Changing a nanobody against a DUF2147 domain protein

Target, a DUF2147 domain-containing protein from a Cytophagales bacterium: MKSLLIILGLTLIGQSALAQQTGSIEGKWRDNEKNAVVLIYKQDGKYYGKLVAADDPKKNAHIQQNTIIVLDAFEWEEDDEYCCGTLYQPEEDRRLDGSLELLDNNTLEVTGYWGWFSGSRDWTRIKD

Starting nanobody, numbered sequentially along its chain: QVQLVESGGGLVQAGGSLRLSCAASGSVFDFKTMGWYRQAPGKQREVVATSTRRGTTNYADSVKGRFTISRDNDKNTVDLQMNNLKPEDTADYYCRATARISASGRATYWGQGTQVTVSS

A model of the two together, with the target as the first chain:
Amino acid sequence: MKSLLIILGLTLIGQSALAQQTGSIEGKWRDNEKNAVVLIYKQDGKYYGKLVAADDPKKNAHIQQNTIIVLDAFEWEEDDEYCCGTLYQPEEDRRLDGSLELLDNNTLEVTGYWGWFSGSRDWTRIKD
Amino acid sequence: QVQLVESGGGLVQAGGSLRLSCAASGSVFDFKTMGWYRQAPGKQREVVATSTRRGTTNYADSVKGRFTISRDNDKNTVDLQMNNLKPEDTADYYCRATARISASGRATYWGQGTQVTVSS
Repeated sequence: MKSLLIILGLTLIGQSALAQQTGSIEGKWRDNEKNAVVLIYKQDGKYYGKLVAADDPKKNAHIQQNTIIVLDAFEWEEDDEYCCGTLYQPEEDRRLDGSLELLDNNTLEVTGYWGWFSGSRDWTRIKD
Repeated sequence: QVQLVESGGGLVQAGGSLRLSCAASGSVFDFKTMGWYRQAPGKQREVVATSTRRGTTNYADSVKGRFTISRDNDKNTVDLQMNNLKPEDTADYYCRATARISASGRATYWGQGTQVTVSS
């Protein structure tokens, strides 16, 4: 991790422990339900995820010819949580408000919101 | 309505130990970060220790090695084991918990506090 963001929970000021980002979501992740690979990267202080592989040759050809952003403009919020971005589901052409939580070094919980409801799924980190 | 209730405070001699407990009640079951804060007379409230849902902990420098935070996500409890207590640890201790209420929003809950007094 090249930068350590130190955020003091500003309910109290002092020489105390600081809340900080505890892990990185950057890298390759498998969307386990779609059998697709997403590369998460940081640009201009926000996090994006683009499709880089799928298990269907037609989808792979499309991905090679087009940039498909499935995580759009997520912001680190506190600890392991990211907020305020948009999830894009290309097969349904559907966009949802989303949040992300790093559940461990290799598991990312991806949550979509619609009205009063939410739904989550886990993505698994792909190591090189 | 979520309520956080602290217990375990009291009077203890320097070098002694206390264990604080915080239990949550109400309809919110999935807290994210939970933690302990303290406020000494005439001072601002400060963070003591925090624990994320996955169990990553952070401690104030003044308590590292002496205090241990632990949590039970099934019971929505967070405890603070305080060892080798010093008079400067004297304060009101407050439990804090957060929960996500929307894609962009979180709620923060505080307990009413428990007093710890460390005599020399």

All structures and effects here are computed predictions, unconfirmed by experiment.

Trial 1. Suppose A103→P is introduced into the binder's CDR3. What happens to binding? Prediction: probably little change at all. Alanine rests against target D97, G98 and Y113. Proline, also compact, loses G98 but keeps the other two. The starting design remains the parent sequence, the best so far.

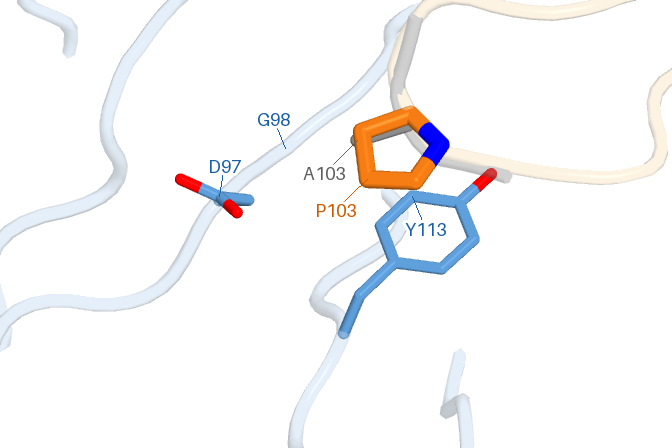
A103→P beside target D97, G98 and Y113, with the old side chain gray, the new one orange and target residues blue. Throughout, dashed lines are the polar contacts of just the one model drawn; the text counts only contacts that most of the models share.

Trial 2. Any binding penalty from N58→T in CDR2? Prediction: none, and no bonus either. Asparagine only grazes target A17, L18 and Q20, and threonine makes no lasting contact. The binder shifts and its R54 loses a hydrogen bond to target T22, apparently at little cost. The parent sequence stays.

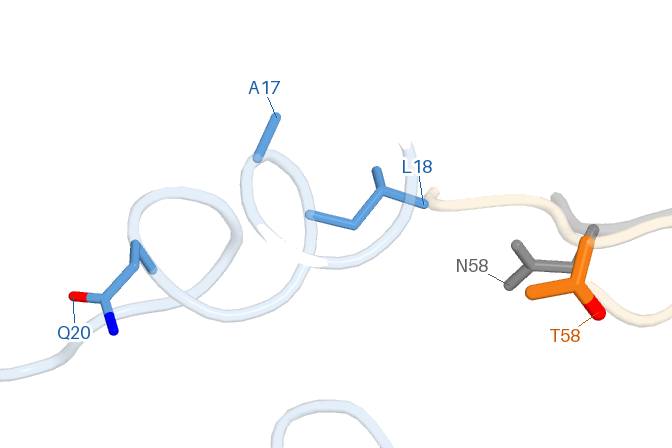
N58→T near target A17, L18 and Q20.

Trial 3. Does A103→L make this binder stickier to the target? Prediction: no, less sticky. The variant cannot be placed reliably on the target. Leucine may be too bulky for the spot by target D97, G98 and Y113 where alanine sits, although proline is tolerated. Alanine is kept.

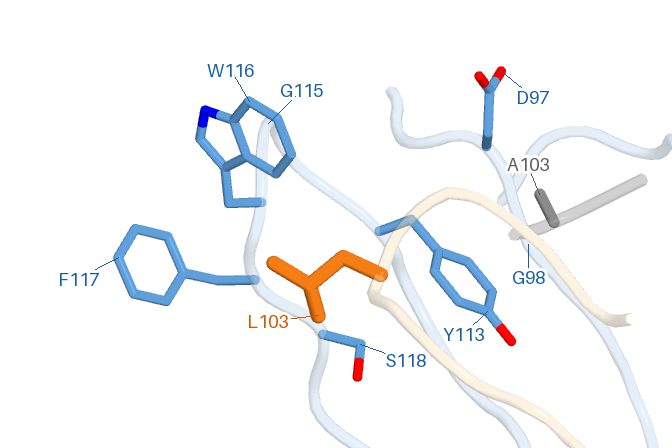
A103→L laid onto the parent's pose, near target D97, G98, Y113 and W116.

Trial 4. Suppose the binder takes I101→V in CDR3. How does binding respond? Prediction: it likely stays about the same. Neither side chain holds a contact with the target, so trimming one carbon plausibly removes nothing the interface uses. The change is left behind.

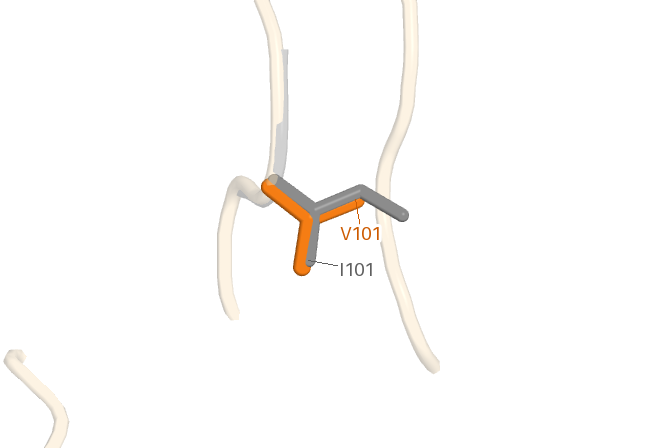
I101→V, with no target residue close enough to draw.

Trial 5. Any penalty from Y59→L in CDR2? Prediction: none, nor any gain. Tyrosine has no stable partner and leucine merely brushes target L18, probably too lightly to matter. The parent sequence stands.

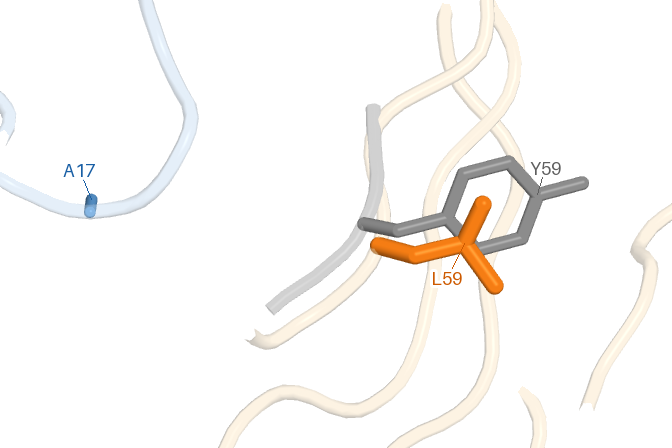
Y59→L near target A17.

Trial 6. Do T33→K, Y59→N, S102→I and A103→F together make the binder stickier? Prediction: no, less sticky. In the parent sequence, T33 hydrogen-bonds to target D79, S102 skims target Y113 and Y59 has no steady partner. The variant has no dependable pose and is dropped. Phenylalanine may crowd alanine's site, as suspected for leucine, but the four effects cannot be separated.

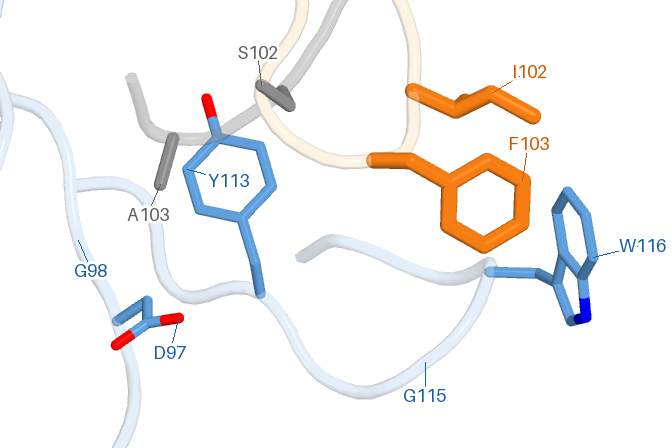
A103→F and S102→I laid onto the parent's pose, near target D97, G98 and Y113.

Trial 7. Suppose K32→I, Y59→P, R96→K and A103→Y go in together. What happens to binding? Prediction: it probably weakens. The variant's placement is uncertain. Isoleucine cannot replace the salt bridge from binder K32 to target E101, and tyrosine again brings bulk to position 103. Binder R96 only grazes target E78, while proline at 59 could strain the backbone. Any of these might contribute, and none is kept.

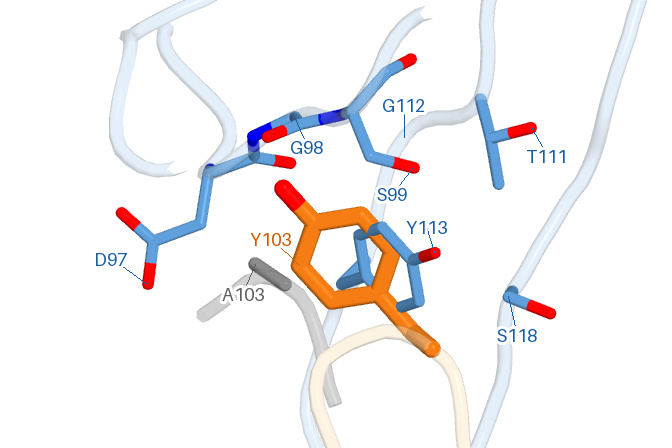
A103→Y laid onto the parent's pose, near target D97, G98, S99 and Y113.

Trial 8. Any binding penalty from K32→S in CDR1? Prediction: none; it's a large bonus. Lysine lies against target E81 and forms a salt bridge with target E101, whereas serine hydrogen-bonds to E101. The binder shifts: its T52 leaves target D79 to meet target T22 and hydrogen-bond to the backbone of target L103, while its T33 and R54 each give up a hydrogen bond. A short polar side chain may let the loops settle better, even at the price of a charge pair. This becomes the parent sequence.

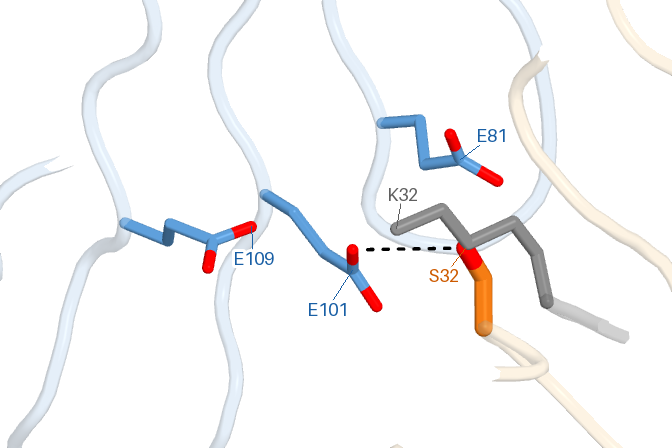
K32→S beside target E81, E101 and E109.

Trial 9. Does T56→L in CDR2 make the binder stickier? Prediction: yes, stickier. Threonine touches target T22 and D104 and hydrogen-bonds to the backbone of target N105. Leucine loses that bond but lies against all three, suggesting that covering this patch is worth more than the polar link. Nearby, binder T52 trades target T22 for D80, and binder N58 picks up T22. L56 joins the parent sequence.

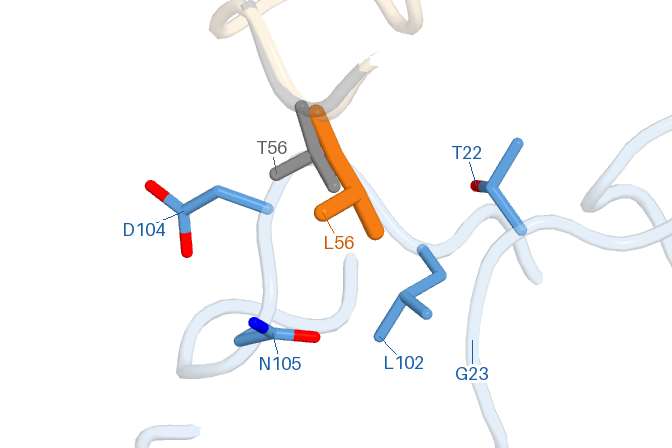
T56→L beside target T22, D104 and N105.

Trial 10. Suppose S32→D, R53→Y, G55→A and N58→Y are introduced. What becomes of binding? Prediction: it probably weakens greatly. Aspartate puts negative charge beside target E81 and E101, and Y53 forfeits arginine's salt bridges to target E101 and E109. Binder Y58 touches target Q20 without asparagine's hydrogen bond, and position 55 stays marginal. A poorer charge match is a plausible cause, though no change is isolated. The set is discarded.

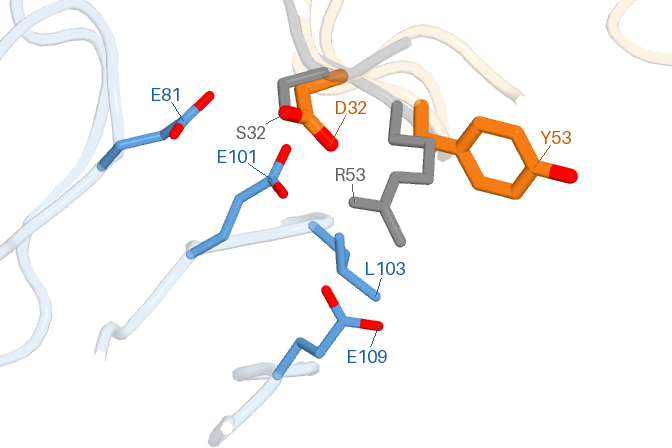
S32→D and R53→Y near target E81, E101, L103 and E109.

Trial 11. Any penalty from S32→R, N58→Q, T98→I and A103→G? Prediction: yes, a heavy one. In the parent sequence, S32 and N58 hydrogen-bond to target E101 and Q20 respectively, T98 brushes target D79 and E81, and A103 leans on target Y113. No trustworthy pose shows what replaces these contacts. A long side chain at 32 may undo serine's advantage, but that is conjecture. The parent sequence stays.

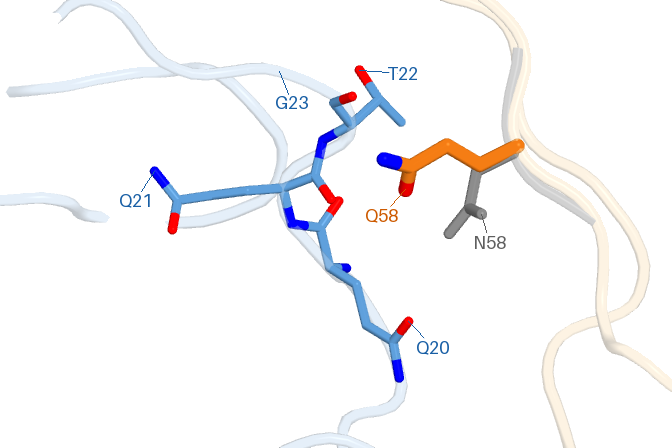
N58→Q laid onto the parent's pose, near target Q20, Q21 and T22.

Trial 12. Do R54→L, T98→G, S104→R and G105→R make the binder stickier? Prediction: yes, stickier. In CDR2, L54 loses arginine's salt bridge to target D122, keeps the backbone hydrogen bond with target L103 and adds contact with target T107. In CDR3, R104 settles against target C84, R105 only grazes target E77 and G98 has no steady partner. Binder S32 now hydrogen-bonds to target E81 instead of E101. Better packing or more positive charge near an acidic surface could explain the gain. All four changes enter the parent sequence.

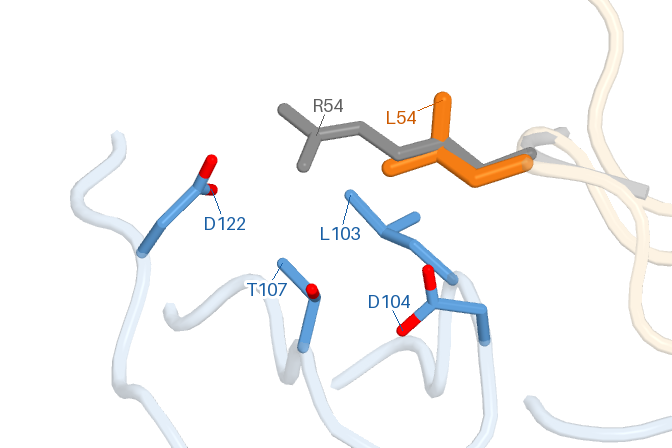
R54→L beside target L103, D104, T107 and D122.

Trial 13. Suppose the binder takes T50→N, T52→S, L56→I and R96→I. What happens to binding? Prediction: it likely falls sharply. The variant cannot be positioned with confidence, so the cause is unclear. Isoleucine cannot make the salt bridges that binder R96 now forms with target E78 and D79. The other changes reshape CDR2 side chains that fit against target Q20, D80 and the T22, D104 and N105 patch. None is carried forward.

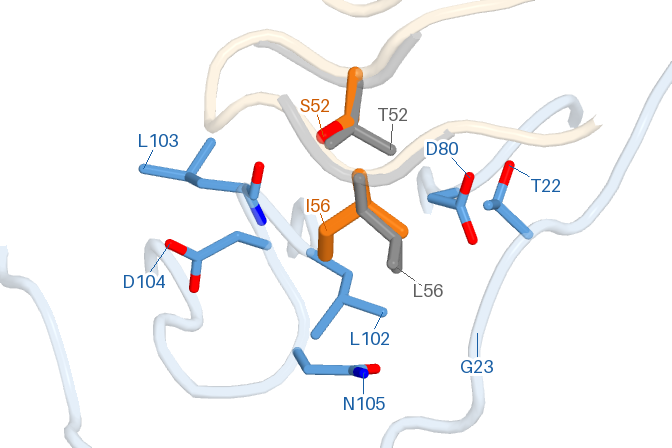
L56→I and T52→S laid onto the parent's pose, near target T22, D80, L103 and D104.

Trial 14. Any penalty from T33→R, R53→S, R96→K and R106→L? Prediction: yes, a large one. Binder R33 gains a salt bridge to target D80 and a hydrogen bond to target T22. However, S53 loses the bridges to target E101 and E109, K96 keeps only the one to target E78, and L106 stays in contact but loses those to target E78, D79 and E81. Binder L54 also loses its backbone bond. The losses seem to outweigh the gains, and the parent sequence stands.

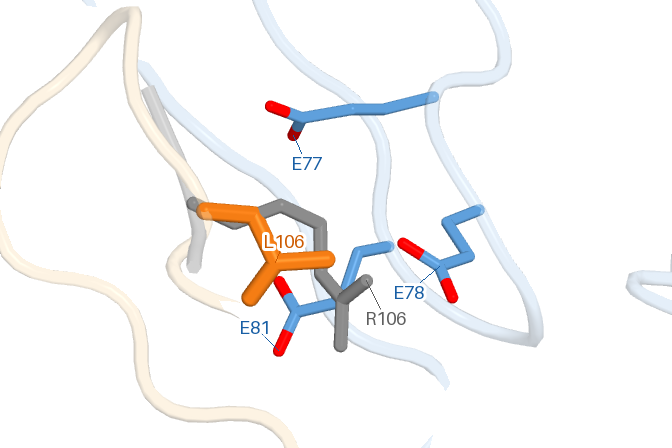
R106→L near target E77, E78 and E81, with the old binder laid onto the new pose.

Trial 15. Do S32→K, L54→R, L56→T and G98→E make the binder stickier? Prediction: no, far less sticky. No reliable pose emerges. Three changes restore starting residues, removing the serine beside target E81 and both leucines beside target D104, and the fourth adds negative charge near an acidic surface. Undoing earlier gains probably contributes. The set is dropped.

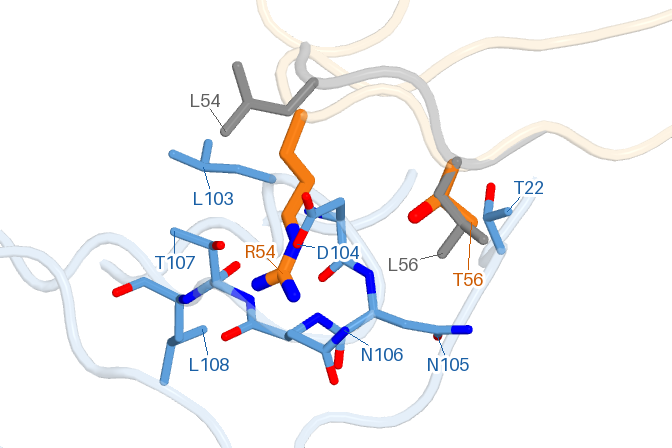
L54→R and L56→T laid onto the parent's pose, near target T22, L103, D104 and N105.

Trial 16. Suppose L56→T is introduced alone. What happens to binding? Prediction: it probably weakens a great deal. Threonine still touches target T22 and D104 and regains its bond to the backbone of target N105, while binder T33 gains one to target D80. Yet binder T50 loses its packing against target Q20, and binder N58 its hydrogen bond there. As in trial 9, leucine's larger nonpolar surface appears to suit this site, and it stays.

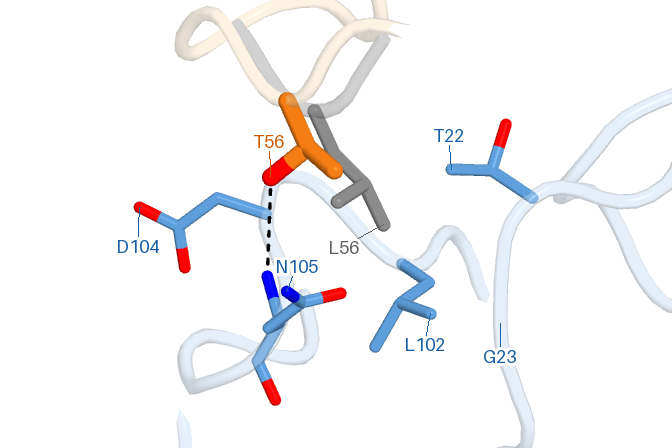
L56→T beside target T22, D104 and N105.

The best design comes from trial 12 and is predicted to bind far better than the start. It carries K32→S, R54→L, T56→L, T98→G, S104→R and G105→R.

Final sequence: QVQLVESGGGLVQAGGSLRLSCAASGSVFDFSTMGWYRQAPGKQREVVATSTRLGLTNYADSVKGRFTISRDNDKNTVDLQMNNLKPEDTADYYCRAGARISARRRATYWGQGTQVTVSS

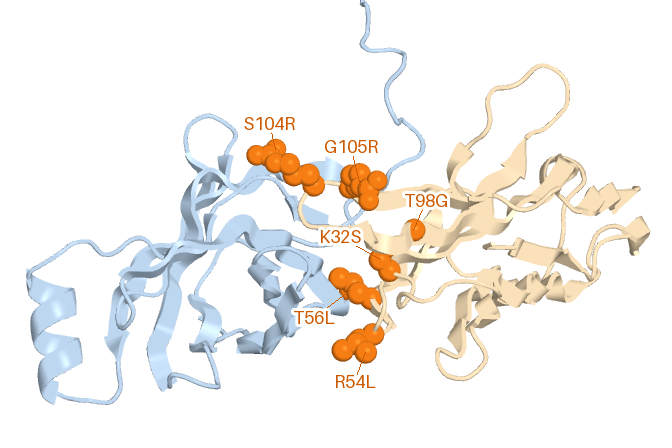
The final complex, with the target pale blue, the binder pale orange and side chains that differ from the start as orange spheres.

So what does this target want? The predictions favor arginines facing its acidic residues: binder R53 at target E101 and E109, and binder R96, R100 and R106 around target E77, E78, D79 and E81. Charge alone is not enough, since small, polar serine does better than lysine at binder position 32.

In CDR2, they favor leucine at 56 against target T22, D104 and N105, with binder T52 and L54 hydrogen-bonding to the backbone of target L103 and binder N58 to target Q20. Among the gains, only S32 and L56 are supported by single changes. The predictions argue against bulk at binder position 103 and threonine at 56 and, from combined changes only, against an acid at 32 or removing the arginines at 53, 96 and 106.